Reading the interface of a helical minibinder against a response regulator

The starting design is a 64-residue minibinder that lays two helices against its target, a response regulator transcription factor from Gammaproteobacteria, possibly represented here by a single domain. Nothing below has been measured: the structures are models, and every judgment about binding comes from computation.

Target sequence: MRILLAEDDRSQAESIQSWLELDGYQVDWVERGDYALTAIEQHDYDCILLDRGLPQLAGEKVLTTIRHKQKNVPVIFITARDSIHDRVEGLDLGANDYLVKPFSLEELSARIRAQLRKAELST

Starting binder sequence: SREELERELEEVKRLAKEELKEIVFFRRNRDKLSERGKRIYKVVVKDFKAKLKRFKELMRELNQ

Predicted starting complex, target first:
Amino acid sequence: MRILLAEDDRSQAESIQSWLELDGYQVDWVERGDYALTAIEQHDYDCILLDRGLPQLAGEKVLTTIRHKQKNVPVIFITARDSIHDRVEGLDLGANDYLVKPFSLEELSARIRAQLRKAELST
Amino acid sequence: SREELERELEEVKRLAKEELKEIVFFRRNRDKLSERGKRIYKVVVKDFKAKLKRFKELMRELNQ
């Protein structure tokens, strides 16, 4: 199982990457939205963890770009934005789930497993 | 034996996860750490890195 992590906070990215690697995932980390698009074009990911506020290219734009190209890979937004409006907006853009900072690493793992299970059931 | 390696893998994984949760807690509360707290944090980080290295070694041995 291969996960793309698009997160510009190095400390948080290292913690997430280490946690998921302990669970047996292969994790590719990028710090910018444009790098995320390049990675998605070059590799098949089972799940994408996407910070909304990435530098150079916002996470919303990354998401809309890949959905326009009909890539249906599960995307979980990670963000400090927690209003009902922000959550609805993210889901309307095509995100599969939404995770508000600060979050537990255990909650992150649970949400990834849920997305992988849903994707497996979708032929 | 393979069984012994698998048992060690599960224990290393469990302990590494607990230490990583402690590291995240320390980082979120960095401004409130005493000098003793900062020294404990450094020990926990060192221990975690050693366990992560051991975890990767075990994974390689078990995966052929």

The binder's first helix makes most of the contacts. Its Lys13, Ala16 and Lys17 gather around the target's Leu22, and Lys17 also lies against the target's Trp19 and forms a salt bridge with Asp23. Binder Leu20 sits among the target's Ser15, Ser18, Trp19 and Leu105, while binder Lys21 meets Trp19 and pairs with Glu106. Farther along, binder Arg27 hydrogen bonds to the target's Ser11 and Ser15, and binder Arg28 reaches a target loop at Pro102 and Phe103.

From the second helix, Phe48 touches the target's Ser18, Leu52 and Phe55 touch its Leu22, and Lys56 pairs with its Glu21. Each trial mutates the binder and compares the result with the baseline, meaning the best design so far.

The first trial changes glutamate 3 to alanine, near the start of the first helix, where the glutamate has no lasting contact with the target. Introduced into this binder, the mutation is predicted to be neutral for binding. The alanine makes no contact either, which probably explains the indifference, and the baseline stays as it is.

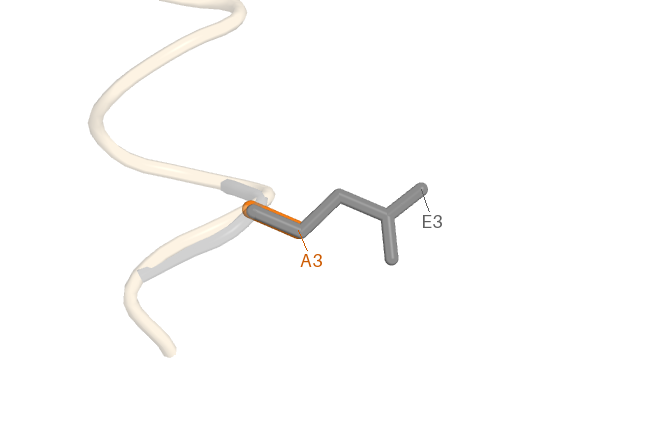
Glutamate 3 to alanine, with the old side chain in gray and the new one in orange; target residues are blue in these close-ups, but none is near enough to appear here. Throughout, dashed lines are the polar contacts of just the one model drawn; the discussion ignores those that don't recur across predictions.

Trial 2 changes valine 43 to arginine in the second helix. The valine also has no steady contact with the target. For the binder in complex, this is a predicted gain in affinity, and Arg43 joins the baseline. The arginine forms no steady contact of its own, so the contacts do not explain the gain. Arginine generally suits a helix better than valine does, which may help indirectly.

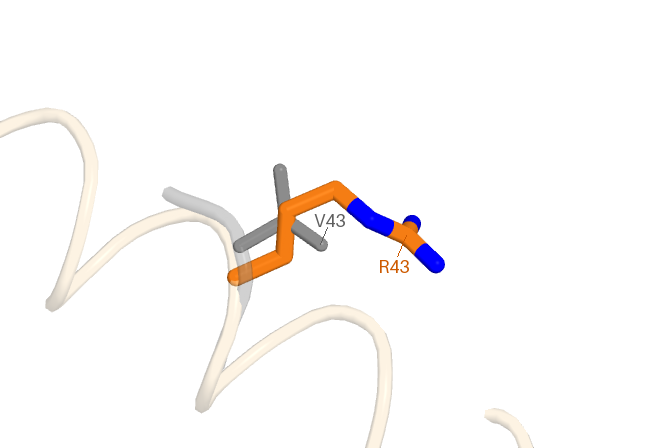
Valine 43 to arginine, with no target residue close enough to be drawn.

Trial 3 changes arginine 27 to methionine, replacing a first-helix residue that hydrogen bonds to the target's Ser15 and the backbone of its Ser11. Per the model, this probably leaves recognition of the target intact. Methionine only grazes the two serines, which suggests that the hydrogen bonds add little net benefit, perhaps because water can serve these polar groups about as well. The baseline keeps Arg27.

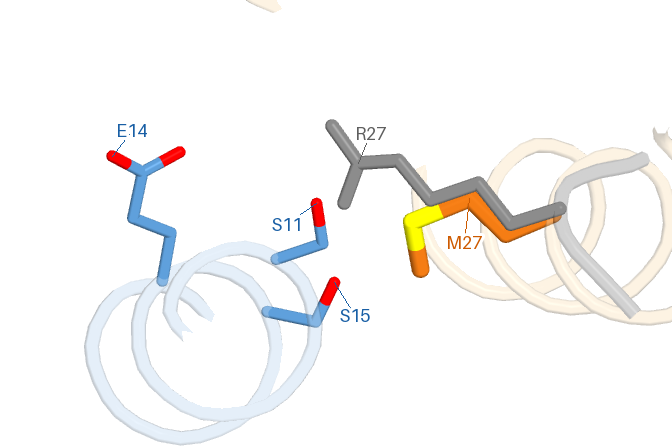
Arginine 27 to methionine beside the target's Ser11, Glu14 and Ser15.

Trial 4 changes leucine 52 to phenylalanine in the second helix, where the leucine touches only the target's Leu22. The predicted call is enhanced binding, and Phe52 is carried forward. The ring keeps Leu22 and extends to the target's Ser18 and Glu21. The salt bridge from binder Lys56 to Glu21, present at the start but absent from the preceding baseline, also returns. A broad, flat side chain seems to cover this stretch of target helix more fully.

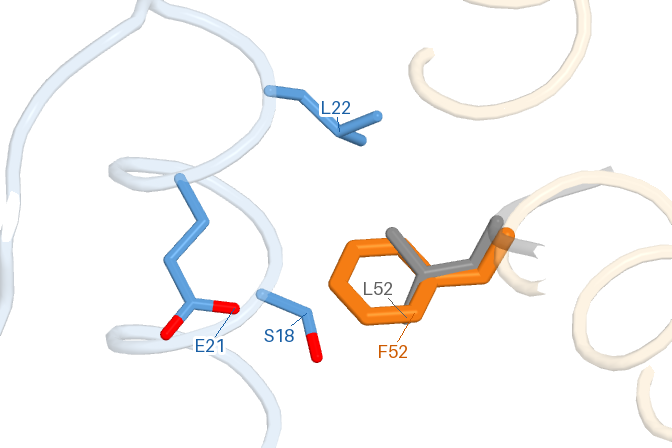
Leucine 52 to phenylalanine beside the target's Ser18, Glu21 and Leu22.

Trial 5 changes arginine 28 to glutamine. This first-helix arginine rests against the target's Pro102 and hydrogen bonds to the backbone of its Phe103. With glutamine, the modelled complex seems just as tightly bound. The Pro102 contact survives and the hydrogen bond goes, so that bond appears dispensable. Arg28 stays in the baseline.

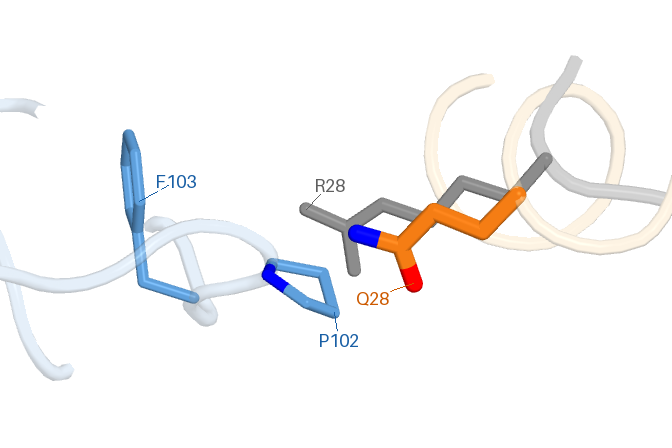
Arginine 28 to glutamine beside the target's Pro102 and Phe103.

Trial 6 changes phenylalanine 52 to leucine and phenylalanine 55 to methionine. Both rings lie against the target's Glu21 and Leu22, and Phe52 also covers Ser18. In this variant, predicted recognition is far poorer than in the baseline, and the pair is dropped. The model can no longer place the binder reliably. Earlier designs docked with Leu52 while Phe55 was present, so losing both rings may leave too little nonpolar surface here, though the methionine is not tested alone.

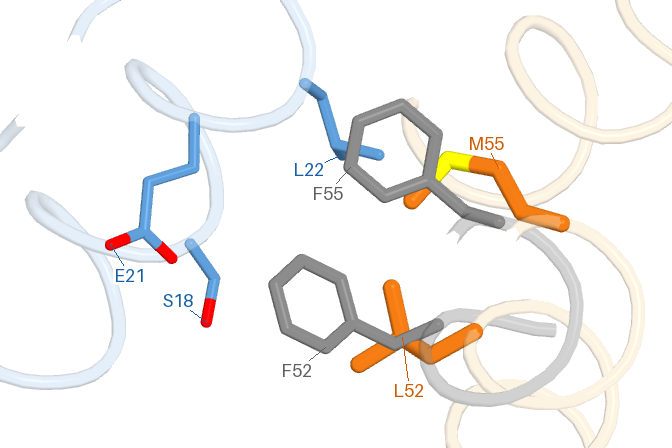
Phenylalanine 52 to leucine and phenylalanine 55 to methionine, with the target's Ser18, Glu21 and Leu22.

Trial 7 changes leucine 20 to methionine, at the first-helix position surrounded by the target's Ser15, Ser18, Trp19 and Leu105. Introduced into this binder, methionine is a predicted setback for binding, so Leu20 stays. The new side chain loses Ser18 and keeps the other contacts. Both residues are hydrophobic, so the likely difference is shape: branched leucine fills the site better than a slender, flexible chain.

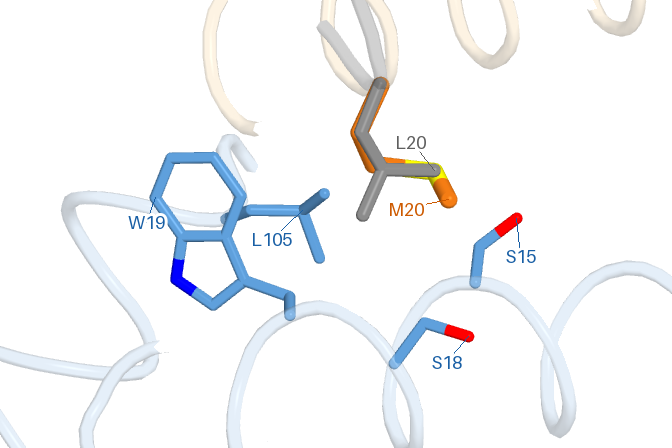
Leucine 20 to methionine among the target's Ser15, Ser18, Trp19 and Leu105.

Trial 8 changes lysine 13 to phenylalanine and arginine 27 to leucine, both in the first helix. In the baseline, the lysine just brushes the target's Leu22 and the arginine hydrogen bonds to its Ser11 and Ser15. For the complex, the computed result is a large loss of affinity, and neither mutation is kept. No dependable binding arrangement emerges. The tolerance of methionine at 27 casts some suspicion on the ring at 13, but leucine is a different shape, and either mutation or both could be responsible.

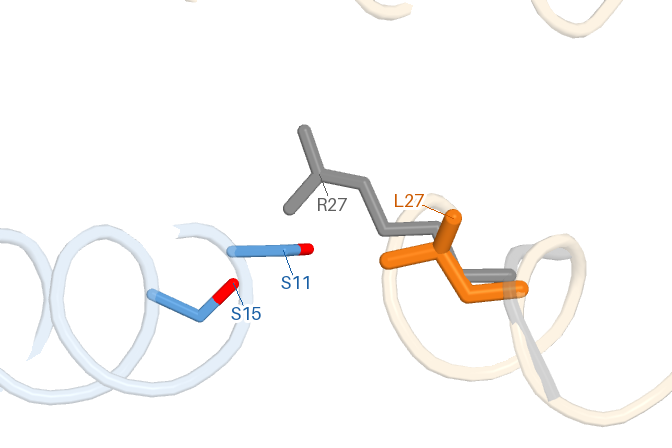
Arginine 27 to leucine near the target's Ser11 and Ser15, with the variant laid onto the earlier design's pose.

Trial 9 changes lysine 56 to methionine, at the second-helix position that forms a salt bridge with the target's Glu21. Per the model, this probably impairs recognition, and Lys56 is retained. Methionine makes no lasting contact with the target. It has much of lysine's reach without the charge, so the charge pair is probably what makes this position useful.

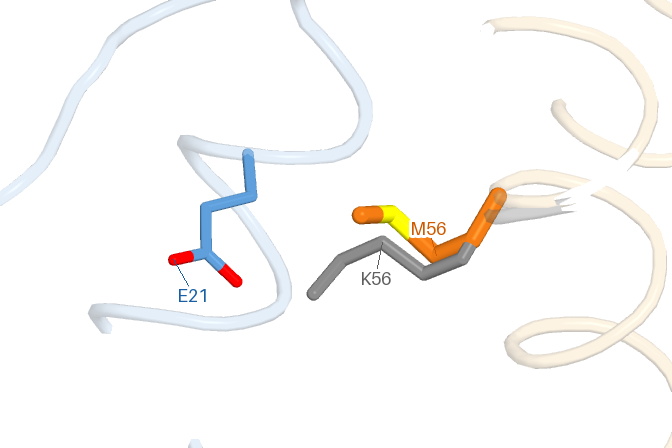
Lysine 56 to methionine near the target's Glu21.

Trial 10 changes phenylalanine 52 and phenylalanine 55 both to leucine, again replacing the rings that cover the target's Ser18, Glu21 and Leu22. The predicted call is sharply reduced binding, and the baseline is unchanged. As in trial 6, the binder's placement becomes uncertain. The two results together suggest that hydrophobic character is not enough, and that this patch needs the breadth of aromatic side chains.

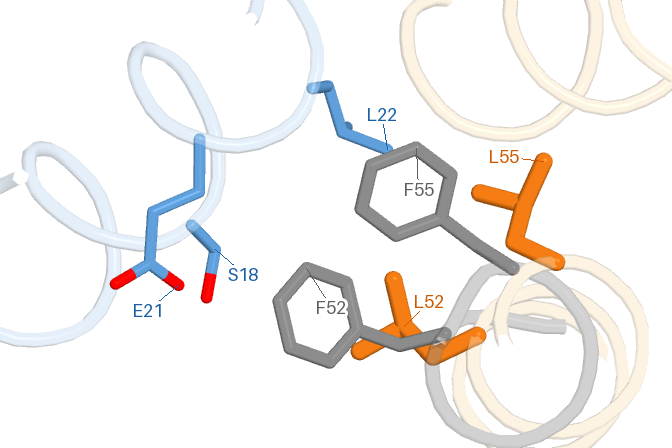
Leucine replacing phenylalanine at 52 and 55, with the target's Ser18, Glu21 and Leu22.

Trial 11 changes phenylalanine 55 to tryptophan, enlarging a ring that touches the target's Glu21 and Leu22. With tryptophan, the modelled complex seems more loosely bound, so Phe55 remains. The new ring touches the same residues, but contacts vanish elsewhere: binder Ala16 loses the target's Leu22, binder Arg27 its hydrogen bond to Ser11, and binder Lys56 its salt bridge with Glu21. The extra bulk probably nudges the whole binder out of position.

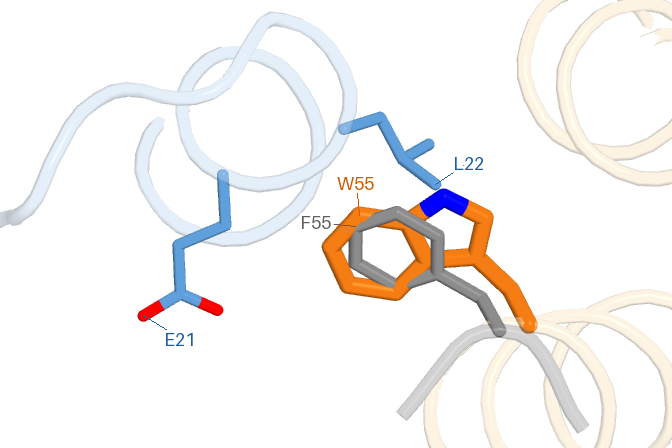
Phenylalanine 55 to tryptophan beside the target's Glu21 and Leu22.

Trial 12 changes glutamate 35 to alanine and lysine 42 to proline. Both sit in the second helix without steady target contacts. In this variant, predicted recognition is improved over the baseline, and both mutations are carried forward. Neither new residue engages the target, so the contacts offer no explanation, and the credit cannot be divided. Proline usually bends or breaks a helix, which makes this a result to generalize with caution.

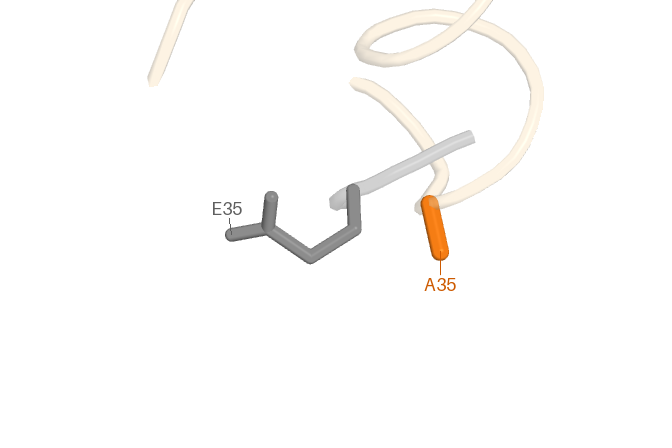
Glutamate 35 to alanine, with the old binder laid onto the new pose and no target residue close enough to be drawn.

Trial 13 changes isoleucine 40 to aspartate, at another second-helix position with no lasting hold on the target. Introduced into this binder, aspartate is a predicted improvement for binding, and Asp40 enters the baseline. It too stays clear of the target. An effect on the binder's own shape is possible, but the contacts do not reveal a cause.

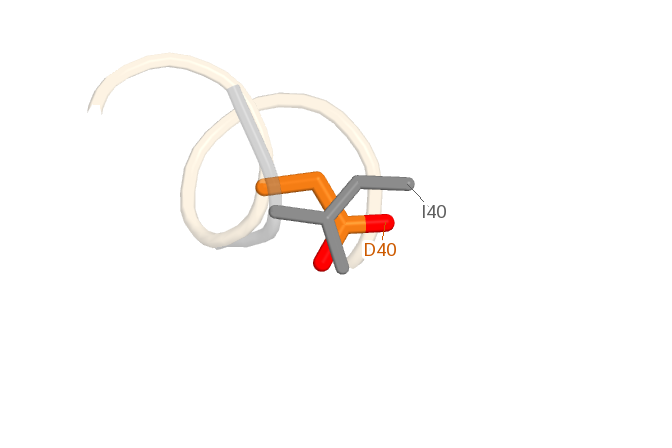
Isoleucine 40 to aspartate, with no target residue close enough to be drawn.

Trial 14 changes alanine 16 and lysine 17 both to proline. Each touches the target's Leu22, and the lysine also meets its Trp19 and pairs with its Asp23. For the complex, the prediction is a steep fall in affinity, and the pair is discarded. The model finds no trustworthy way to dock this variant. Proline lacks the backbone hydrogen that a helix uses for hydrogen bonding, so two in a row probably distort the binding face, besides removing the lysine's charge.

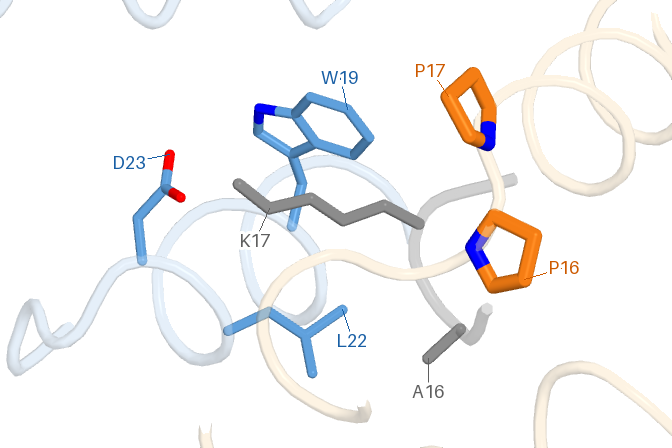
Alanine 16 and lysine 17 to proline near the target's Trp19, Leu22 and Asp23, with the variant laid onto the earlier design's pose.

Trial 15 changes lysine 17 to aspartate and valine 24 to tryptophan. The lysine contacts the target's Trp19, Leu22 and Asp23, while the valine, farther along the first helix, lightly touches its Ser15 and Leu105. Per the model, the pair probably impairs recognition severely, and neither is kept. The binder again has no reliable placement. Aspartate would put a negative charge near the target's Asp23, and tryptophan could crowd the interface, but this trial cannot separate the two effects.

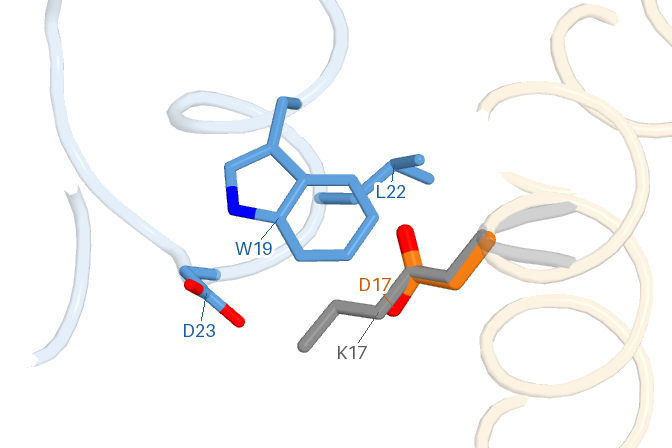
Lysine 17 to aspartate near the target's Trp19, Leu22 and Asp23, with the variant laid onto the earlier design's pose.

Trial 16 changes phenylalanine 52 to isoleucine, replacing the ring that spans the target's Ser18, Glu21 and Leu22. The predicted call is reduced binding, so Phe52 stays. Isoleucine reaches only Leu22, just as the original leucine did. Both smaller side chains fall short, supporting the inference that the ring helps by covering more of the target.

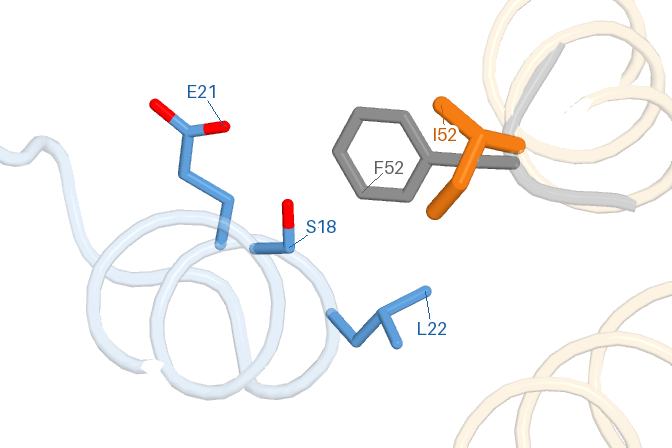
Phenylalanine 52 to isoleucine beside the target's Ser18, Glu21 and Leu22.

Trial 17 changes alanine 16 to tryptophan, where the first helix lies against the target's Leu22. With tryptophan, the modelled complex seems far more loosely bound, and Ala16 is retained. No convincing bound arrangement remains. If a lone methyl group already reaches the target, there is probably no room for a double ring.

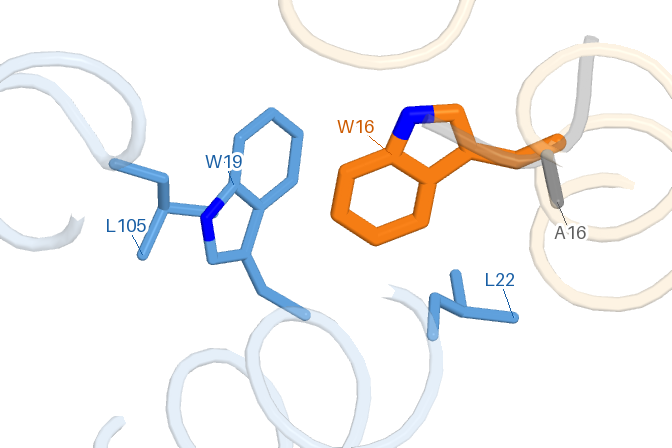
Alanine 16 to tryptophan near the target's Trp19, Leu22 and Leu105, with the variant's side chain in orange.

The best design overall is the baseline set in trial 13, which carries Ala35, Asp40, Pro42, Arg43 and Phe52. It is predicted to bind far better than the starting design, with a confidently modelled interface, although Phe52 is the only new residue in steady contact with the target.

Final binder sequence: SREELERELEEVKRLAKEELKEIVFFRRNRDKLSARGKRDYPRVVKDFKAKFKRFKELMRELNQ

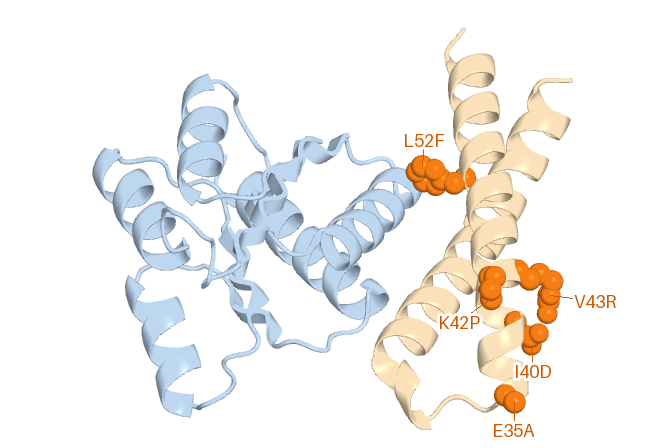
The whole final complex, with the target in pale blue, the binder in pale orange and the side chains that differ from the start as orange spheres.

For this target, the predictions favor a closely fitted nonpolar patch over the helix bearing its Ser18, Trp19 and Leu22. On the binder, that means a small residue at 16, leucine at 20, and phenylalanine at both 52 and 55. They also favor positive charges facing the target's acidic residues. The clearest case is binder Lys56 opposite Glu21; Lys17 opposite Asp23 is changed only alongside other mutations, and Lys21 opposite Glu106 is untested. Binder positions 27 and 28 look more forgiving, accepting methionine and glutamine respectively, and the second helix away from the target can yield gains that contacts do not explain.

The predictions argue against tryptophan at binder position 16 or 55, methionine at 20 or 56, and smaller aliphatic residues at 52, especially when the ring at 55 goes too. They also disfavor prolines at 16 and 17 together, Phe13 combined with Leu27, and Asp17 combined with Trp24.